A minibinder for TsaE, one mutation set at a time

The target is the tRNA threonylcarbamoyladenosine biosynthesis protein TsaE from Gammaproteobacteria, and the binder is a minibinder of 93 residues.

Target sequence: MQNHILHGENETLEFGKVISNLIQESLEPHFEFHLQGELGAGKTTLVRGILRSLGWEGSVKSPTYTICEEYEFNEYLILHIDLYRTETYEDIEMLDLGRRFDGKKIIFIEWPENLKKDRDFDLKIEMLHAENSRKIVLIGDTILLNSLKANK

Starting design: MRKKLYRVTAYYGDNKGQKAHYLLVVDEDEEDQVELFAESHLDDLIEYFVLEYFGDDEYDEYFADDYIDDEDYYYLLEEFIEYLKSKGEELYA

In silico complex, binder last:
């Protein structure tokens, strides 16, 4: 478990660069990140920061009205999923999250508490309000967390 | 209850080498979610939509000045909503 304090949107975007560097430097072909937090906690801002740092040139908006927005560029396939409105497991199955991709596949799940079945994750990112800032709690693989500390 | 899958693909970046796929899974009787998606995403999808739905001549006309007036924008929004509703794929739980 690892904690960070972020002040404002710019620091959330900069933290996205830290995650992006982890993805780029790794030889692992697949990452799954779970993002927890209230509406407005900065989940989509973090995903936008990661996508932009990886080279995405388009818009990145909250997928609140969609269930999934997929981004395919360079060697990446990125699935950005928002389960806020999801009621059944069948909704999630339609996304075919396990499909193969010849490159790096990264899955971001917002509102993972609405998953109807357990899923493994590489990193869970909890975004919490703390007075005039946001507290980021990172939970996941110890090797991955130590890599994030080394890159501060 | 029937569910529909809506899938829209848009291209970005140099030589349109970047793709976005927007997927919605909605109950058949919740078509207002499609309208809300269209309202929130038309700005990002308008060039793709005009090219796909109307073709090259209309694309050149709408985007000649890199500006679309409000009347044309509202018209395109209504057409985009109709387009999305026509592309729904029925799925059963």
């Amino acid at each position: 478990m690892q904690n960070h304090i972020l002040h404002g949107e710019n620091e959330t975007l900069e933290f996205g660069k830290v995650i992006s560097n982890l993805i780029q430097e790794s030889l692992e072909p697949h990452f799954e990140f779970h993002l927890q937090g209230e509406l407005g906690a900065g989940k989509t801002t973090l995903v936008r920061g990661i996508l932009r740092s990886l080279g995405w040139e388009g818009s990145v908006k909250s997928p609140t009205y969609t269930i999934c927005e997929e981004y395919e560029f360079n060697e990446y396939l990125i699935l950005h999923i928002d389960l806020y409105r999801t009621e059944t497991y069948e909704d999630i199955e339609m996304l075919d999250l396990g499909r193969r991709f010849d490159g790096k596949k990264i899955i971001f799940i917002e509102w993972p508490e609405n998953l109807k079945k357990d899923r493994d994750f590489d990193l869970k990112i909890e975004m919490l309000h703390a007075e005039n800032s946001r507290k980021i709690v990172l939970i996941g693989d110890t090797i991955l967390l130590n890599s994030l500390k080394a890159n501060k | 209850m029937r569910k529909k899958l809506y899938r829209v693909t848009a291209y970005y970046g140099d030589n349109k080498g970047q793709k976005a796929h927007y997927l919605l899974v909605v109950d058949e009787d919740e078509e207002d979610q499609v309208e809300l998606f269209a309202e929130s995403h038309l700005d990002d999808l308008i060039e793709y939509f005009v090219l796909e739905y109307f073709g090259d001549d209309e694309y050149d006309e709408y985007f000649a000045d890199d500006y679309i007036d409000d009347e044309d924008y509202y018209y395109l929004l209504e057409e985009f909503i109709e387009y999305l509703k026509s592309k729904g794929e029925e799925l059963y739980a």

No laboratory measurement stands behind what follows: the structures and the binding outcomes are all computed.

The first candidate carries R7Q/Y12A/G17L/L91W, and computed binding goes down sharply, so the starting design remains the parent. In the parent, Tyr12 on the binder's first strand lies against the target's loop residues Trp56 and Gly58, and Leu91 on the third strand touches the target's helix residue Met94. Gly17 only grazes the target's Glu72, and Arg7 has no steady contact. The model cannot place the candidate reliably, so its new contacts cannot be read. Y12A takes an aromatic ring away from Trp56, which probably hurts, but the four mutations are not separated.

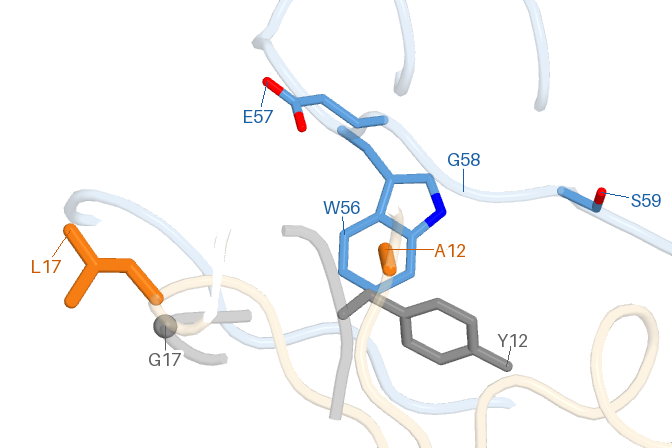
Y12A and G17L near the target's Trp56, Glu57, Gly58 and Ser59, with the old side chains in gray, the new ones in orange and the target in blue. Here and below, any dashes link polar atoms that lie close in one sampled model; the text follows the consensus of the predictions, so the two can differ.

The next candidate, D14E/H21Q/V25L/L42F, is favored by the calculation and becomes the parent. Residue 25, on the second strand, touches the target's Ile67, Asp91 and Met94 both as valine and as leucine; the larger leucine may simply cover this mostly apolar patch better. In the loop before that strand, Asp14 sits close to the target's Glu57, a like charge, while Glu14 makes only light contact there. Gln21 keeps the backbone pairing with the target's Glu70 but loses the side-chain contact His21 had. Residue 42, on the first helix, has no steady contact before or after. The gain belongs to the set, not to any one member.

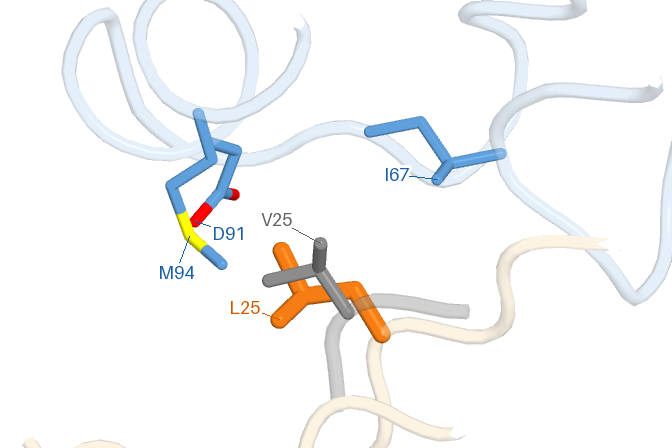
V25L beside the target's Ile67, Asp91 and Met94.

L23K/E30Q/L91A comes next, and predicted binding is essentially unchanged, so the parent stays. Leu23, in the middle of the second strand, pairs through its backbone with the target's Ile67 and Cys68 while its side chain touches Cys68 and Glu70. Lys23 keeps the pairing and gains a salt bridge with Glu70, but it also comes near the target's Arg99. Attraction to one charge and repulsion from the other may roughly cancel. Ala91 still reaches Met94 despite its small size, and residue 30 has no steady contact in either form.

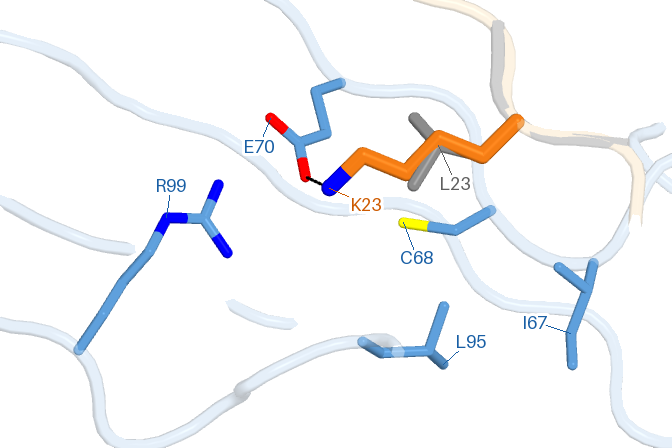
L23K among the target's Ile67, Cys68, Glu70, Leu95 and Arg99.

With G13A/E14Y/Q18K/L24A, predicted binding is much weaker, and the candidate is dropped. In the parent, the side chain of Gln18, on the second strand, hydrogen-bonds to the backbone of the target's Gly55 and Glu57 and also lies against Trp56, Glu57 and Phe73. Leu24, further along the strand, covers the target's Thr66. Gly13 and Glu14 touch Glu57 only lightly. No trustworthy arrangement emerges for the candidate. Replacing Gln18's neutral amide with a charged amine, and shrinking Leu24 to alanine, are both plausible causes, and nothing here tells them apart.

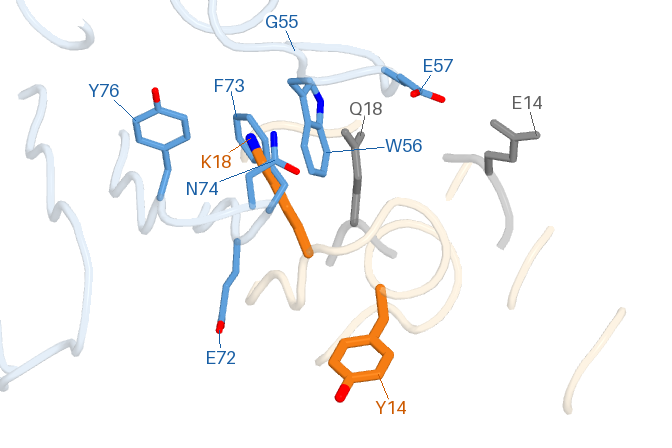
Q18K and E14Y, laid onto the earlier design's pose, near the target's Gly55, Trp56, Glu57, Glu72, Phe73, Asn74 and Tyr76.

M1A/L25V/Q33M/L91P is predicted to be strongly damaging, and the parent is kept. Leu25 holds its contacts with Ile67, Asp91 and Met94 in the parent, Leu91 touches Met94, and Met1 and Gln33 brush the target's Glu87 and Arg85. The candidate's position on the target is unresolved. Valine at 25 was already present in the starting design, which the model could place, so that reversion alone is an unlikely explanation. Proline at 91 is a stronger suspect, because it lacks the backbone hydrogen that strands use for pairing.

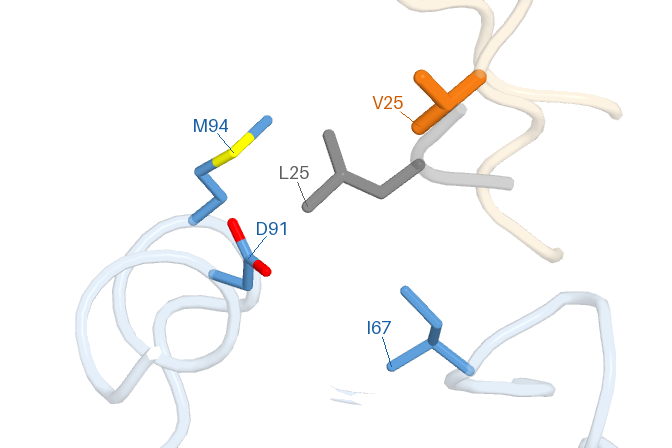
L25V beside the target's Ile67, Asp91 and Met94.

The candidate with Y12T/Q18R/K19E/S40R also falls far behind the parent in computed binding and is not carried forward. Lys19, on the second strand, pairs through its backbone with the target's Glu72 and adds a salt bridge to it. Ser40, on the first helix, makes a backbone hydrogen bond to the target's Lys61. Tyr12 and Gln18 hold the Trp56 region as before. Again no dependable pose results. K19E would set a negative charge against Glu72, which likely contributes, though three other contact positions change with it.

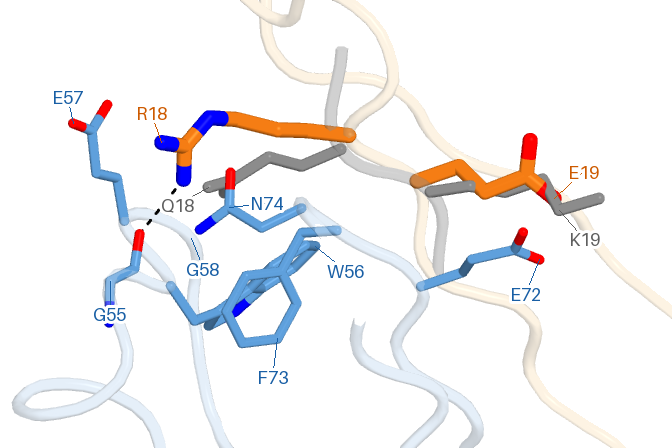
Q18R and K19E near the target's Gly55, Trp56, Glu57, Gly58, Glu72, Phe73 and Asn74.

For G17N/S40E, predicted binding is stronger, and the candidate becomes the parent. Glu40 keeps the backbone hydrogen bond to Lys61 and adds contact with the target's Tyr65, a loop residue that the neighboring Phe37 now touches too. His41 loses its hydrogen bond to the target's Glu69. Asn17 still only skims Glu72. The longer side chain at 40 probably helps by reaching Tyr65, but G17N was not tested apart from it.

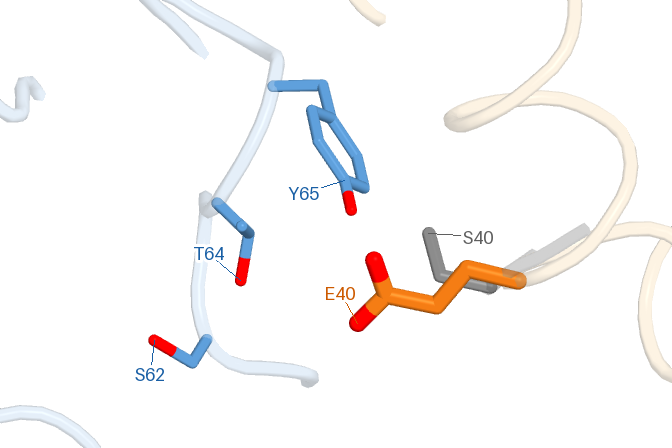
S40E near the target's Ser62, Thr64 and Tyr65.

E14Y/Y22V is strongly disfavored by the calculation, and the parent stands. This time there are contacts to compare. Glu14 had gained a backbone hydrogen bond to Glu57 in the parent; Tyr14 loses it and only lightly meets that residue. Val22, on the second strand, keeps Tyr22's contact with Glu69 and adds Thr66. Elsewhere, Lys3 gains Met94, while Leu5 loses Met94, Leu23 loses its pairing with Ile67, and Leu36 loses Tyr65. These scattered losses suggest that the binder settles less well, but they do not show which mutation is responsible.

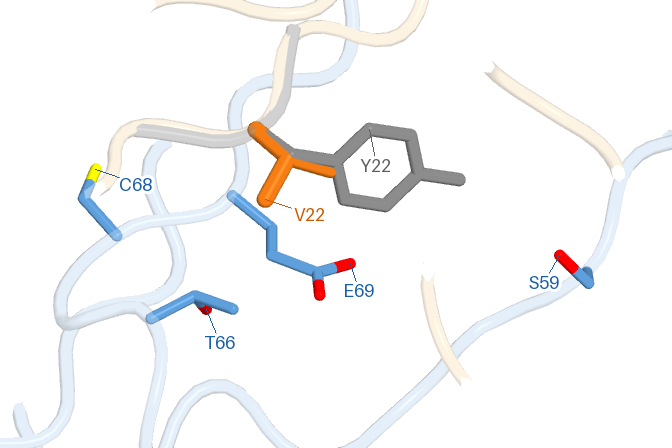
Y22V near the target's Ser59, Thr66, Cys68 and Glu69.

Q18N/L23I is predicted to be tolerated, with no real change in binding, and it is not carried forward. Asn18 still touches Trp56, Glu57 and Phe73, and its side chain still hydrogen-bonds to the backbone of Glu57, but the bond to Gly55 is gone. Ile23 keeps the strand pairing and adds contact with the target's Ile67 and Leu95. The shorter amide's loss may be balanced by the extra apolar contact at 23.

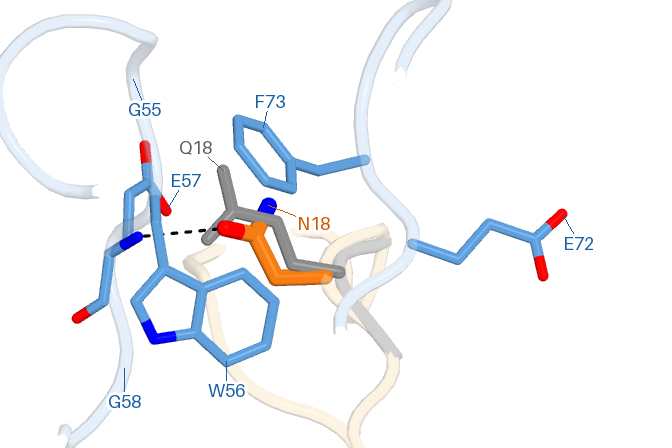
Q18N near the target's Gly55, Trp56, Glu57, Gly58, Glu72 and Phe73.

Y12L/Q18D/E40S sends computed binding down by a large margin, leaving the parent in place. The mutations touch the ring on Trp56, the amide bonded to the loop backbone, and the glutamate beside Tyr65. The model offers no reliable pose for the result. Serine at 40 was accommodated in an earlier parent, so it is unlikely to account for the whole drop. Asp18 would bring a negative charge close to Glu57, and Leu12 gives up the aromatic ring; either could matter.

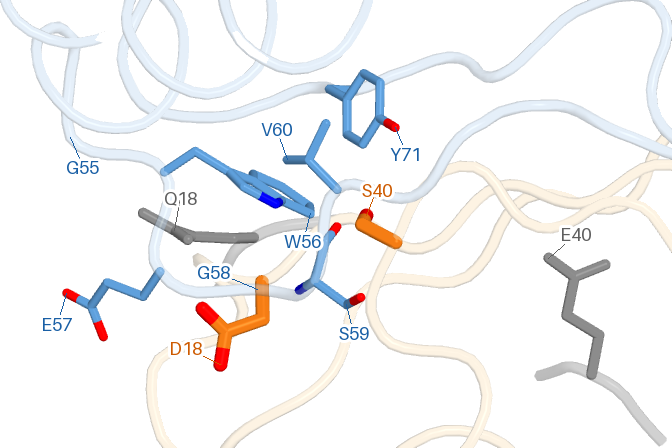
Q18D and E40S, laid onto the earlier design's pose, near the target's Gly55, Trp56, Glu57, Gly58, Ser59, Val60 and Tyr71.

Then L5F/R7Y/G13A/E40N: predicted binding is far weaker, and the parent does not change. Leu5, on the first strand, touches Met94, and Phe5 does not. Asn40 keeps the backbone bond to Lys61 but loses Tyr65, as does Phe37. Tyr7 and Ala13 lose the light contacts their predecessors had with Glu70 and Glu57. Glu14's backbone bond to Glu57 and Leu91's contact with Met94 vanish as well. A salt bridge from Lys19 to Glu72 and a hydrogen bond from His41 to Glu69 appear, evidently without compensating. Losing apolar cover over Met94 from two positions is a likely part of the cost.

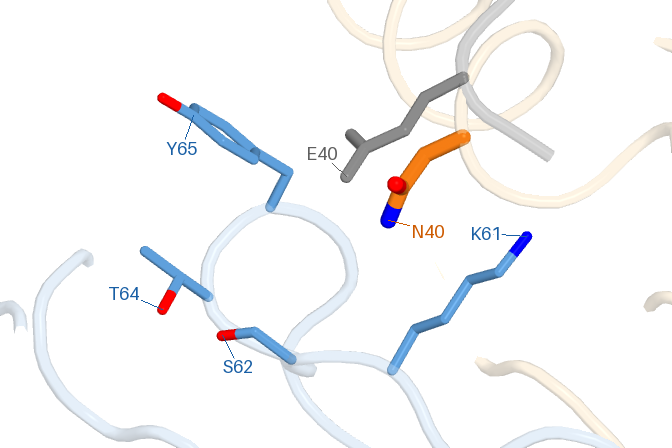
E40N near the target's Lys61, Ser62, Thr64 and Tyr65.

K3E/K19N/L24Q/F37L is predicted to be highly damaging, and the parent is retained. Lys3, on the first strand, forms a salt bridge with the target's Asp91. Lys19 pairs with Glu72, Leu24 covers Thr66, and Phe37 lies on Tyr65 and Thr66. The candidate cannot be placed with any confidence. K3E puts like charge opposite Asp91, a plausible fault, but all four positions were in use and their effects cannot be divided.

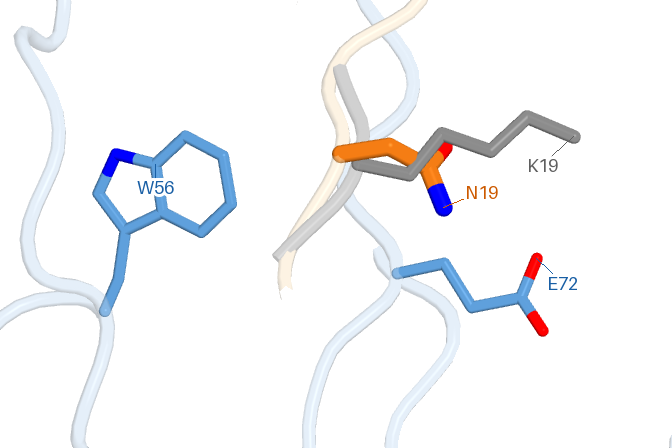
K19N near the target's Trp56 and Glu72.

M1S/K4I/Y12F/Q33L is predicted to be advantageous and becomes the parent. Phe12 keeps the contacts with Trp56 and Gly58, so the tyrosine hydroxyl does not seem essential there. Leu33, on the first helix, settles against Tyr65, where Gln33 made only glancing contact with Tyr65 and Arg85. An apolar side chain suits that aromatic neighbor, a likely source of some of the gain. Residues 1 and 4 show no steady contact before or after, so any part they play is not visible at the interface.

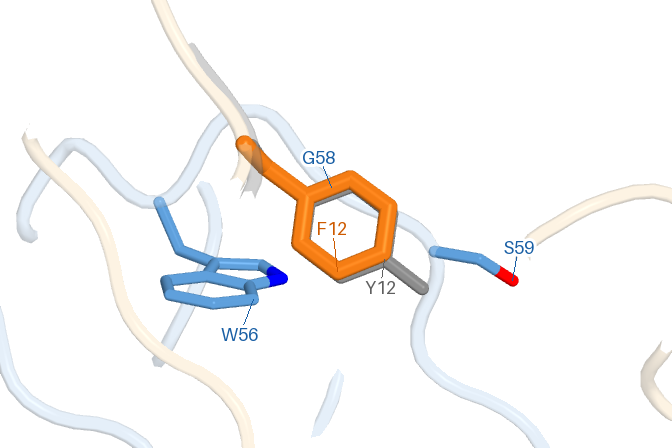
Y12F near the target's Trp56, Gly58 and Ser59.

For K3H/L24I/H41Y, computed binding stays level, and the parent is kept. Tyr41 gains a good deal: contact with Lys61 and Glu69, a hydrogen bond to Glu69, and a side-chain hydrogen bond to the backbone of Ser62. Against that, His3 gives up the salt bridge and just grazes Asp91, Ile24 has only light contact with Tyr65 and Thr66, and the binder's Glu30 comes near the target's Glu87, a like charge. The gains and losses appear to offset each other.

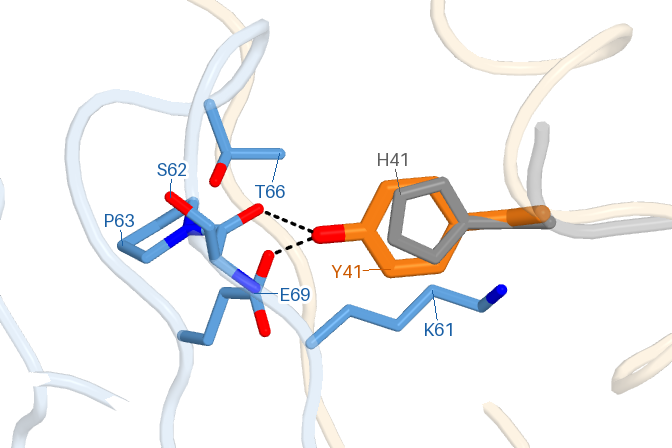
H41Y near the target's Lys61, Ser62, Pro63, Thr66 and Glu69.

K16F/L91V/A93Q makes predicted binding stronger, and it replaces the parent. Val91 sits more firmly against Met94 than Leu91 did in the previous parent. At the chain's end, Ala93 had no steady contact, whereas Gln93 hydrogen-bonds to the target's Thr88 and Asp91. A polar side chain suits that polar spot, which may explain part of the gain. Phe16, in a loop, has no steady contact, so its share is unclear.

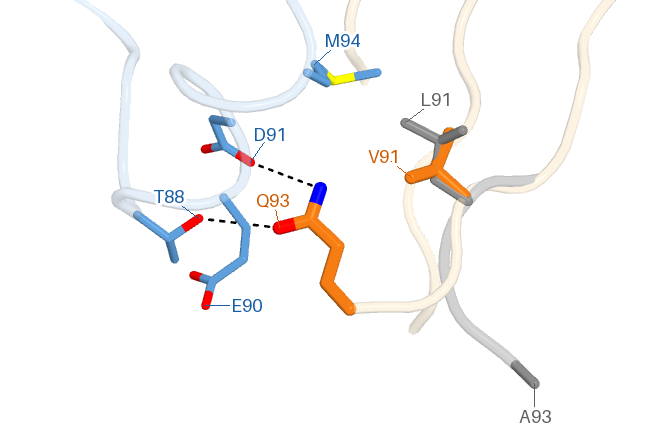
A93Q and L91V, with the old binder laid onto the new pose, near the target's Thr88, Glu90, Asp91 and Met94.

This candidate is the overall best, and its predicted binding is far stronger than that of the starting design.

Final design: SRKILYRVTAYFGENFNQKAQYLLLVDEDEEDLVELFAEEHFDDLIEYFVLEYFGDDEYDEYFADDYIDDEDYYYLLEEFIEYLKSKGEEVYQ

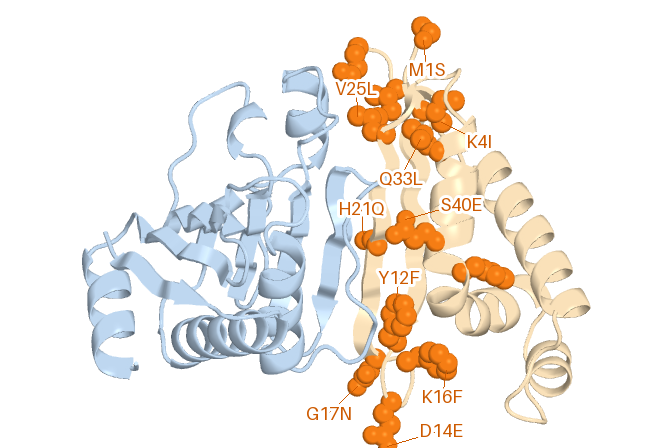
The whole final complex, with the target in pale blue, the binder in pale orange and the side chains that differ from the start as orange spheres.

Taken together, the predictions favor a binder whose second strand pairs with the target's strand from Ile67 to Glu72, flanked by well-matched side chains. Position 12 should be aromatic, tyrosine or phenylalanine, against Trp56; every candidate with alanine, threonine or leucine there fares badly, though always alongside other mutations. Position 18 wants a neutral amide: glutamine is the safe choice, asparagine looks tolerable, and lysine, arginine and aspartate appear only in failures.

Lysine is the favored residue at 3 and 19, facing Asp91 and Glu72; glutamate at either is best avoided, though neither was tested alone. Over Met94, apolar side chains serve well: leucine at 5 and 25, and valine at 91, where alanine also seems tolerable. Around Tyr65 and Thr66, the final design relies on leucine at 24, 33 and 36 and phenylalanine at 37, with glutamate at 40 between Lys61 and Tyr65. Gln93 adds a polar hold on Thr88 and Asp91.

The clearest things to avoid are tyrosine at 14 and alanine at 13, each present in two strongly disfavored candidates, and proline or tryptophan at 91, each present in one. Because mutations came in groups, these remain cautions, not proven rules.